The starting design was a 71-residue minibinder against the transcription termination/antitermination protein NusG.

Target sequence: MAYKWYFLRCQSGREKRIRDNAIHRIKIAGVDDVVAQVLMPFKIVQDMKRGKKRTVEEKLYPGYLMVQADLEGADETQINKARATLRGIDGLRDFLGTGGEPTPISEAEVTEILSLMTDSETRPQVTIGLSKGEQVKINTGPFDGFDGTVEEVNADKGTVRVIVTIFGRPTPVDLKYWEVDSVA

Starting binder: SREEIARGFMEELKALKARVEANEGDKKKMREYMAELEAIYDRFYDAGLPEFHEVVEMFAYLKKKIERELQ

Co-folded model of the target and the binder:
Amino acid sequence: MAYKWYFLRCQSGREKRIRDNAIHRIKIAGVDDVVAQVLMPFKIVQDMKRGKKRTVEEKLYPGYLMVQADLEGADETQINKARATLRGIDGLRDFLGTGGEPTPISEAEVTEILSLMTDSETRPQVTIGLSKGEQVKINTGPFDGFDGTVEEVNADKGTVRVIVTIFGRPTPVDLKYWEVDSVA
Amino acid sequence: SREEIARGFMEELKALKARVEANEGDKKKMREYMAELEAIYDRFYDAGLPEFHEVVEMFAYLKKKIERELQ
């Protein structure tokens, strides 16, 4: 008996509903001895808009679920029942695999995916709600009150490069994301 | 060196700053100082020096200060 992780294709945009339905249907069918878990892989990010933080979930694999299952075990009756149950779920498609056989996700890749989910819960990656070309107003520091256009966003450092116009000349300045406000 | 040239611009700006501070309330002089600041910026920009952010900050400071004096 060996539980492994598999990717399972599903209708994009409905991943959460399909996951919840799959969990429910697995229990009702009595095949939770074969299918141990159904996950939608995501990470937690902080979305910064107009200087305000909010926490959102970002899907790691849109259109896919991860399923922990023993599909290679000796109990073929339960395995066949579990596969039939999954096939009957609206919006759920095939296991990702070769030649019609589900291919397990490598243990290294599973560890990486689960680590990304866990790390994002404790150390959320900052997503700066500013884009190249966006108009901004600088709200603090030496350039307070200047208008500018975002040239580059460095999410890793939490900085933005803004082009301000000084005496008609485009002048790049580097700022922290909280030092500017979007005017669009 | 480019650093020496940038320091020269900072010295010009410090000298202008002292004159702005000495003549607060004189709008005619503030209009003259704004034109002078712009001319200094044009030379600084044409020399390819806006990477010297400390100097750009002084330009921004003086521009705002003179604008306040003109209001």

Every structure and every statement about binding here came from computation, not measurement.

The binder lay with its second and third helices against a site built from the target's strands and loops. On helix 2, M34, L37, E38 and Y41 surrounded target F167, and Y41 also touched I166 and R169 and hydrogen-bonded to T171. Binder D42 and D46 formed salt bridges with target R169, while Y45 rested on R169 and P170 and hydrogen-bonded to the P170 backbone.

On helix 3, V56, E57 and A60 covered the target's P142, F143 and F146, and K63 reached F167. Binder K64 lay on F146 and hydrogen-bonded to the backbone of P142. This design was the first lead, and each mutant was built on, and compared with, the current lead.

The first mutant combined E38->L, Y45->E and D46->E, and it scored far below the start. No reliable bound arrangement emerged, so there were no new contacts to inspect. The edits disturbed neighbors of target F167, R169 and P170 all at once, and the blame could not be divided.

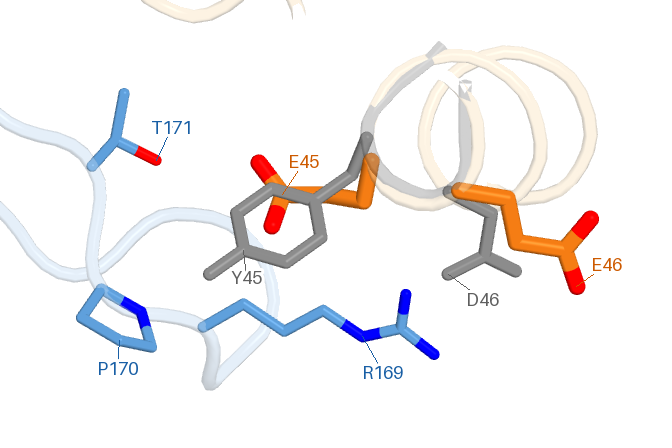
Y45->E and D46->E near target R169, P170 and T171, with old side chains gray, new ones orange and target residues blue. In every panel, a dashed line is a polar contact in that particular model; some don't hold up in repeat predictions, and the text doesn't count them.

Y41->K was predicted to be very harmful, and the binder could not be placed with confidence. The tyrosine had spanned target I166, F167 and R169 while bonding to T171. Lysine probably failed to replace that broad ring, and it would have brought a positive charge close to R169.

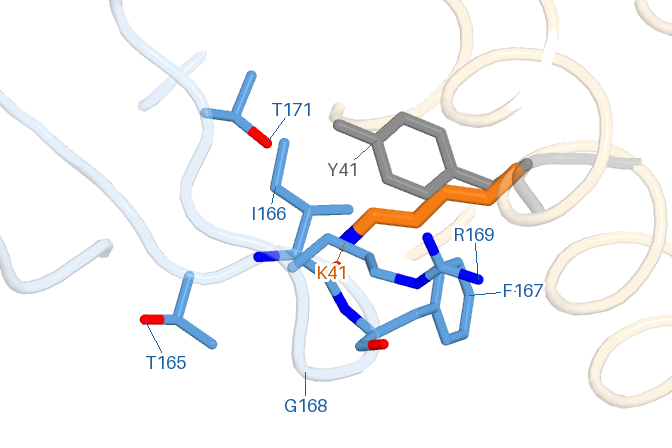
Y41->K laid onto the earlier design's pose, near target I166, F167, R169 and T171.

With E38->Q, P50->S and K63->E, the modelled interaction got weaker. Q38 and E63 both stayed on target F167, while S50, in the loop between the two helices, gave up the proline's faint touch on T171. Such small contact changes did not single out a cause.

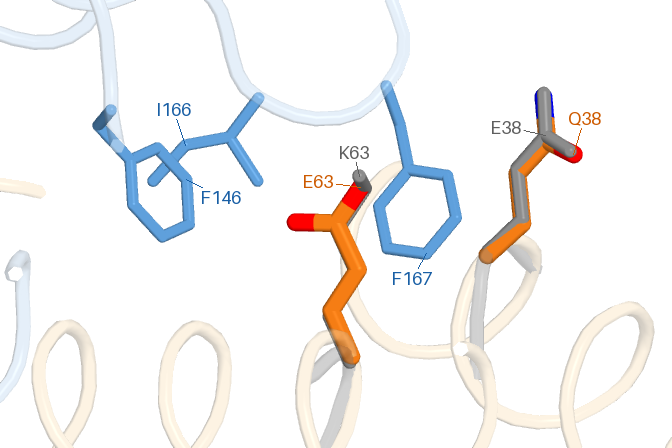
K63->E and E38->Q beside target F146, I166 and F167.

Y41->N was expected to hurt. Asparagine kept target F167 and found a hydrogen bond to the I166 backbone, but it lost the tyrosine's packing on I166 and R169 and its bond to T171. Binder Y45 also lost its bond to P170. Together with the lysine result, this suggested that the site needed the ring's bulk and reach.

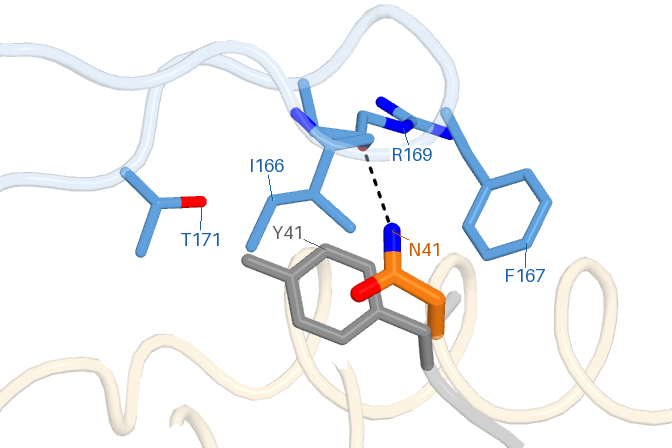
Y41->N among target I166, F167, R169 and T171.

A mutant with L37->A, D46->E and E57->R scored below the current lead. Each new residue kept its old partners on the target: F167 for A37, R169 for E46, and P142 and F143 for R57. The smaller side chain at 37 or the reversed charge at 57 may have mattered, but the contacts left that open.

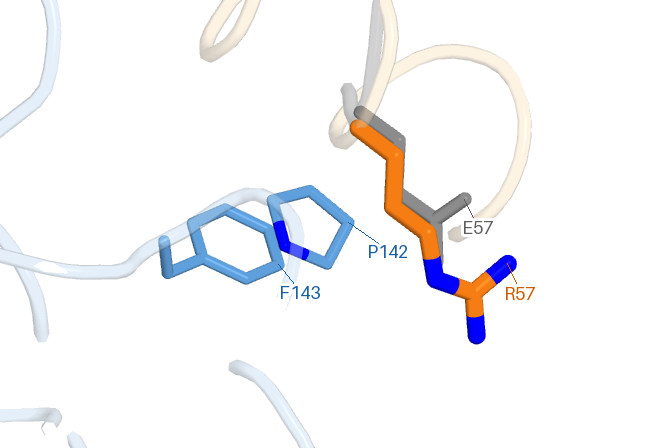
E57->R against target P142 and F143.

L37->E, E38->Q and D46->E together were predicted to be harmless. E37 and Q38 both lay on target F167, presumably through the carbon parts of their side chains, and E46 kept the salt bridge to R169. Elsewhere, binder K64 gained a hydrogen bond to the target's D144 backbone and Y45 stopped packing on P170. With no net gain, the start stayed in the lead.

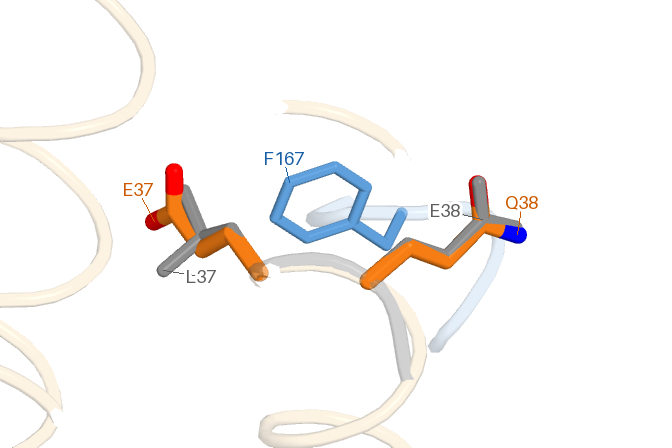
L37->E and E38->Q next to target F167.

K63->M left the modelled interaction about as strong as before and was not kept. Methionine added target F146 and I166 to the lysine's contact with F167, as might be expected of a flexible, nonpolar chain. However, binder Y45 again stopped packing on P170, and the wider contact brought no overall benefit.

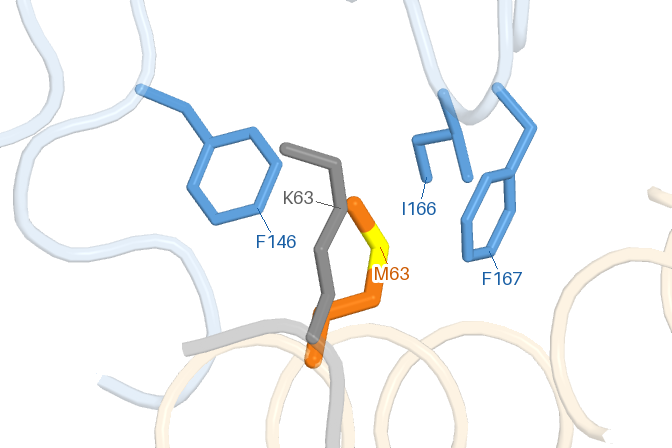
K63->M with target F146, I166 and F167.

The combination of D42->N, Y45->D and K63->R weakened the modelled interaction. N42 traded a salt bridge with target R169 for hydrogen bonds and packing. D45 made its own salt bridge to R169 but lost P170 entirely, and R63 stayed on F167. Moving the acid along the helix may not have made up for the missing ring, although the edits were not separated.

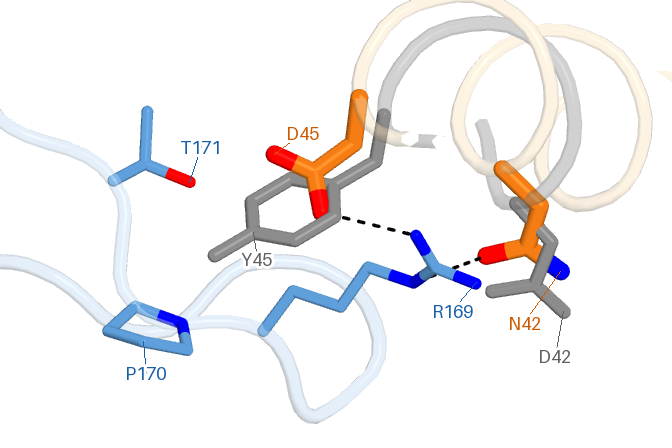
Y45->D and D42->N around target R169, P170 and T171.

L37->K scored far below the current lead and gave no trustworthy model of the complex. The leucine had rested on target F167, but losing a hydrophobic residue seemed an incomplete explanation, since glutamate had been tolerated there alongside other edits. The positive charge may have been the problem.

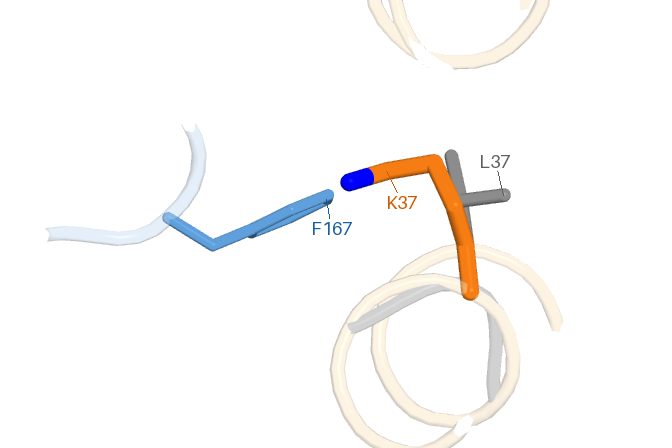
L37->K laid onto the earlier design's pose, beside target F167.

M34->L, A60->D and K64->T were expected to hurt badly, and again no dependable pose was found. Aspartate at 60 would have pressed a charge against target F143 and F146, and threonine was probably too short to reach the P142 backbone as K64 had. Either was a plausible cause, and a cost from changing M34 beside F167 could not be excluded.

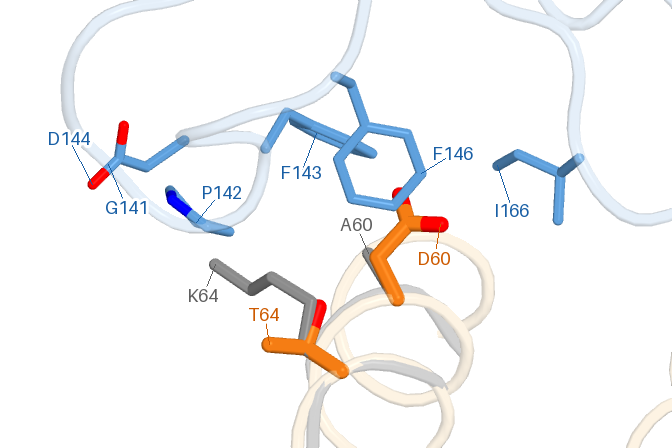
A60->D and K64->T laid onto the earlier design's pose, near target P142, F143, D144 and F146.

With P50->T, the modelled interaction got stronger. Proline had only grazed target T171, whereas threonine settled against it. Serine had made no lasting contact from this position in the earlier triple mutant, so threonine's extra methyl group may have supplied the fit. This mutant became the current lead.

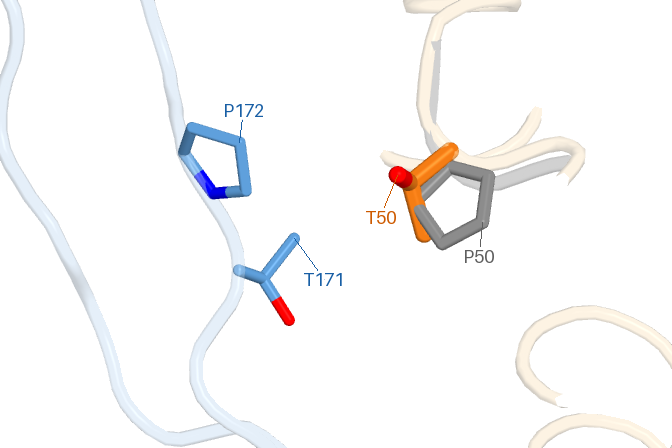
P50->T near target T171 and P172.

A60->L was predicted to be very harmful. Leucine kept target F143 and F146 and added I166, so the contacts alone did not explain the drop. A likely reading was that it took up too much room where helix 3 passed close to the target's aromatic rings.

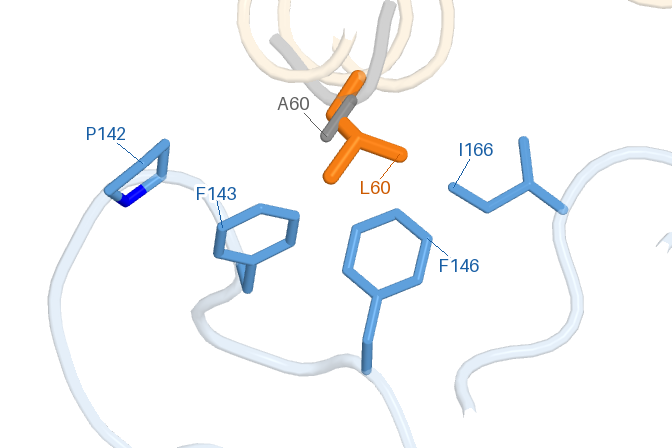
A60->L facing target P142, F143, F146 and I166.

H53->Q, A60->V and K65->F together scored above the current lead. On helix 3, H53 had hardly reached target D174, but Q53 lay against F143, V173 and D174 and hydrogen-bonded to the D174 backbone. V60 added I166 to the alanine's contacts, with less bulk than leucine. Position 65 had no persistent target contact before or after. All three edits were carried forward, along with T50.

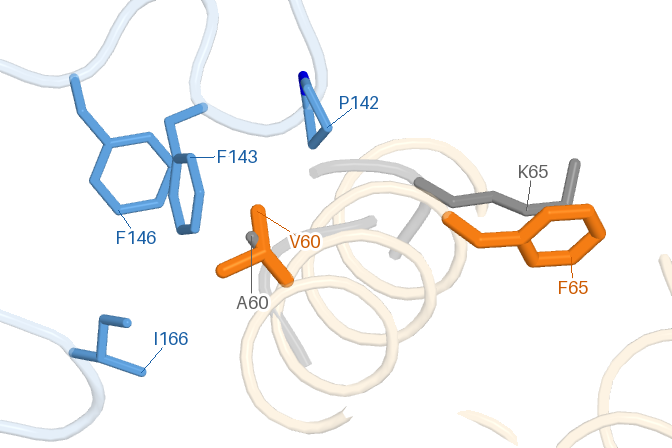
A60->V and K65->F, with target P142, F143, F146 and I166.

The reversion V60->A made no clear difference to predicted binding. Alanine lost target I166, and binder Q53 came off F143. Valine was therefore apparently not essential to the previous gain. The new contacts of Q53 made it the likelier source, though it was never tested apart from F65. The current lead kept V60.

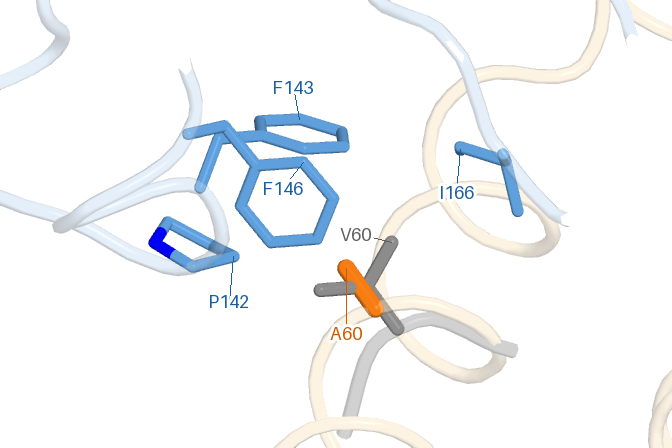
V60->A near target P142, F143, F146 and I166.

Y45->E, this time alone, was expected to hurt. Glutamate stayed against target R169 and formed a salt bridge with it, but lost both the packing on P170 and the hydrogen bond to its backbone. With binder D42 and D46 already paired with R169, another acid probably offered less than the tyrosine had. This agreed with the earlier mutants that put an acid at 45.

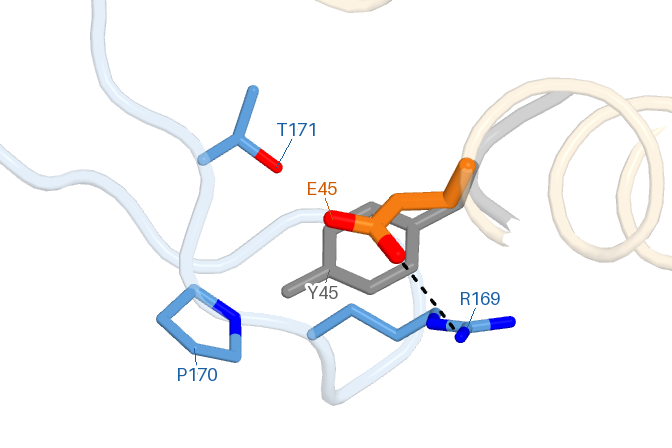
Y45->E beside target R169, P170 and T171.

K63->L was predicted to be neutral, and the current lead stood. Leucine rested on target F167 just as lysine had. As with methionine, this suggested that a run of carbon atoms was enough here and that the positive charge was dispensable.

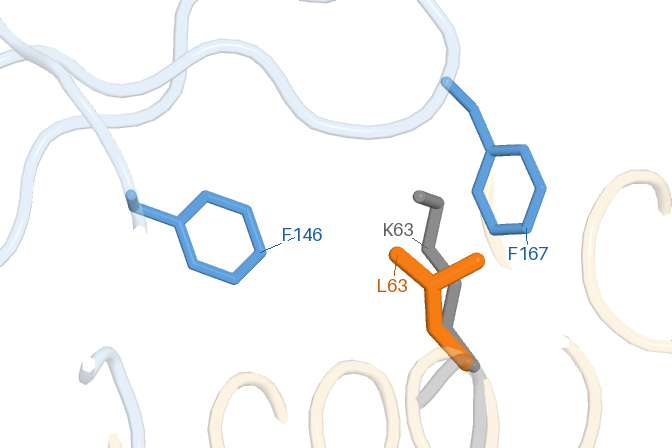
K63->L with target F146 and F167.

With V56->L, V60->W and K64->Q, the modelled interaction got much weaker. L56 kept target F143 and added T171, while W60 stayed on F143 and F146 but lost I166. Q64 only brushed D144, giving up the lysine's packing on F146 and its hydrogen bonds to the P142 and D144 backbones. Binder Q53 also came off F143 and V173. The larger side chains may have wedged helix 3 away, in line with the leucine result at 60, but the loss of K64 could also have contributed.

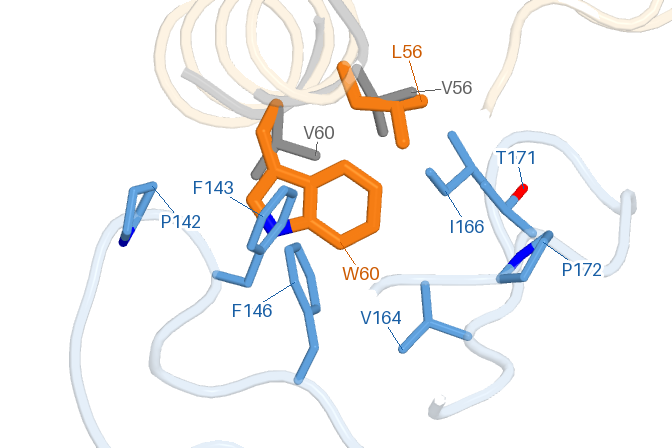
V60->W and V56->L among target F143, F146, I166 and T171.

The best design overall carried P50->T, H53->Q, A60->V and K65->F. It scored far above the start, and its interface was predicted with confidence.

Final binder: SREEIARGFMEELKALKARVEANEGDKKKMREYMAELEAIYDRFYDAGLTEFQEVVEMFVYLKKFIERELQ

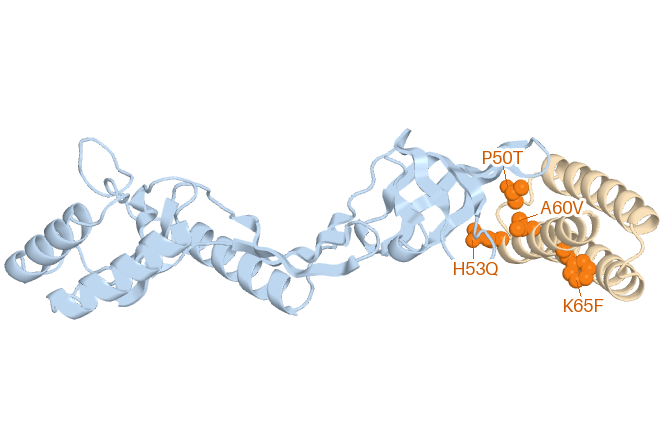
The whole final complex, with the target pale blue, the binder pale orange and the side chains that differ from the start as orange spheres.

On helix 2, the predictions favored tyrosines at binder positions 41 and 45, the first spanning target I166, F167 and R169 and bonding to T171, the second covering R169 and P170. The best design also kept acids at 42 and 46 against R169, with glutamate tolerated at 46 in one combination. The rim of F167 was more forgiving: it accepted lysine, methionine or leucine at 63, and glutamate at 37 together with glutamine at 38.

In the loop and helix 3, the models favored threonine at 50 against target T171 and, less certainly, glutamine at 53 reaching the D174 backbone. Position 60 needed a small nonpolar residue, alanine or valine, over F143 and F146. Lysine at 64 looked worth keeping for its reach to the P142 and D144 backbones, although it was never changed alone. The things the predictions argued against were lysine at 37 or 41, asparagine at 41, an acid at 45, and a bulky side chain, or probably a charged one, at 60.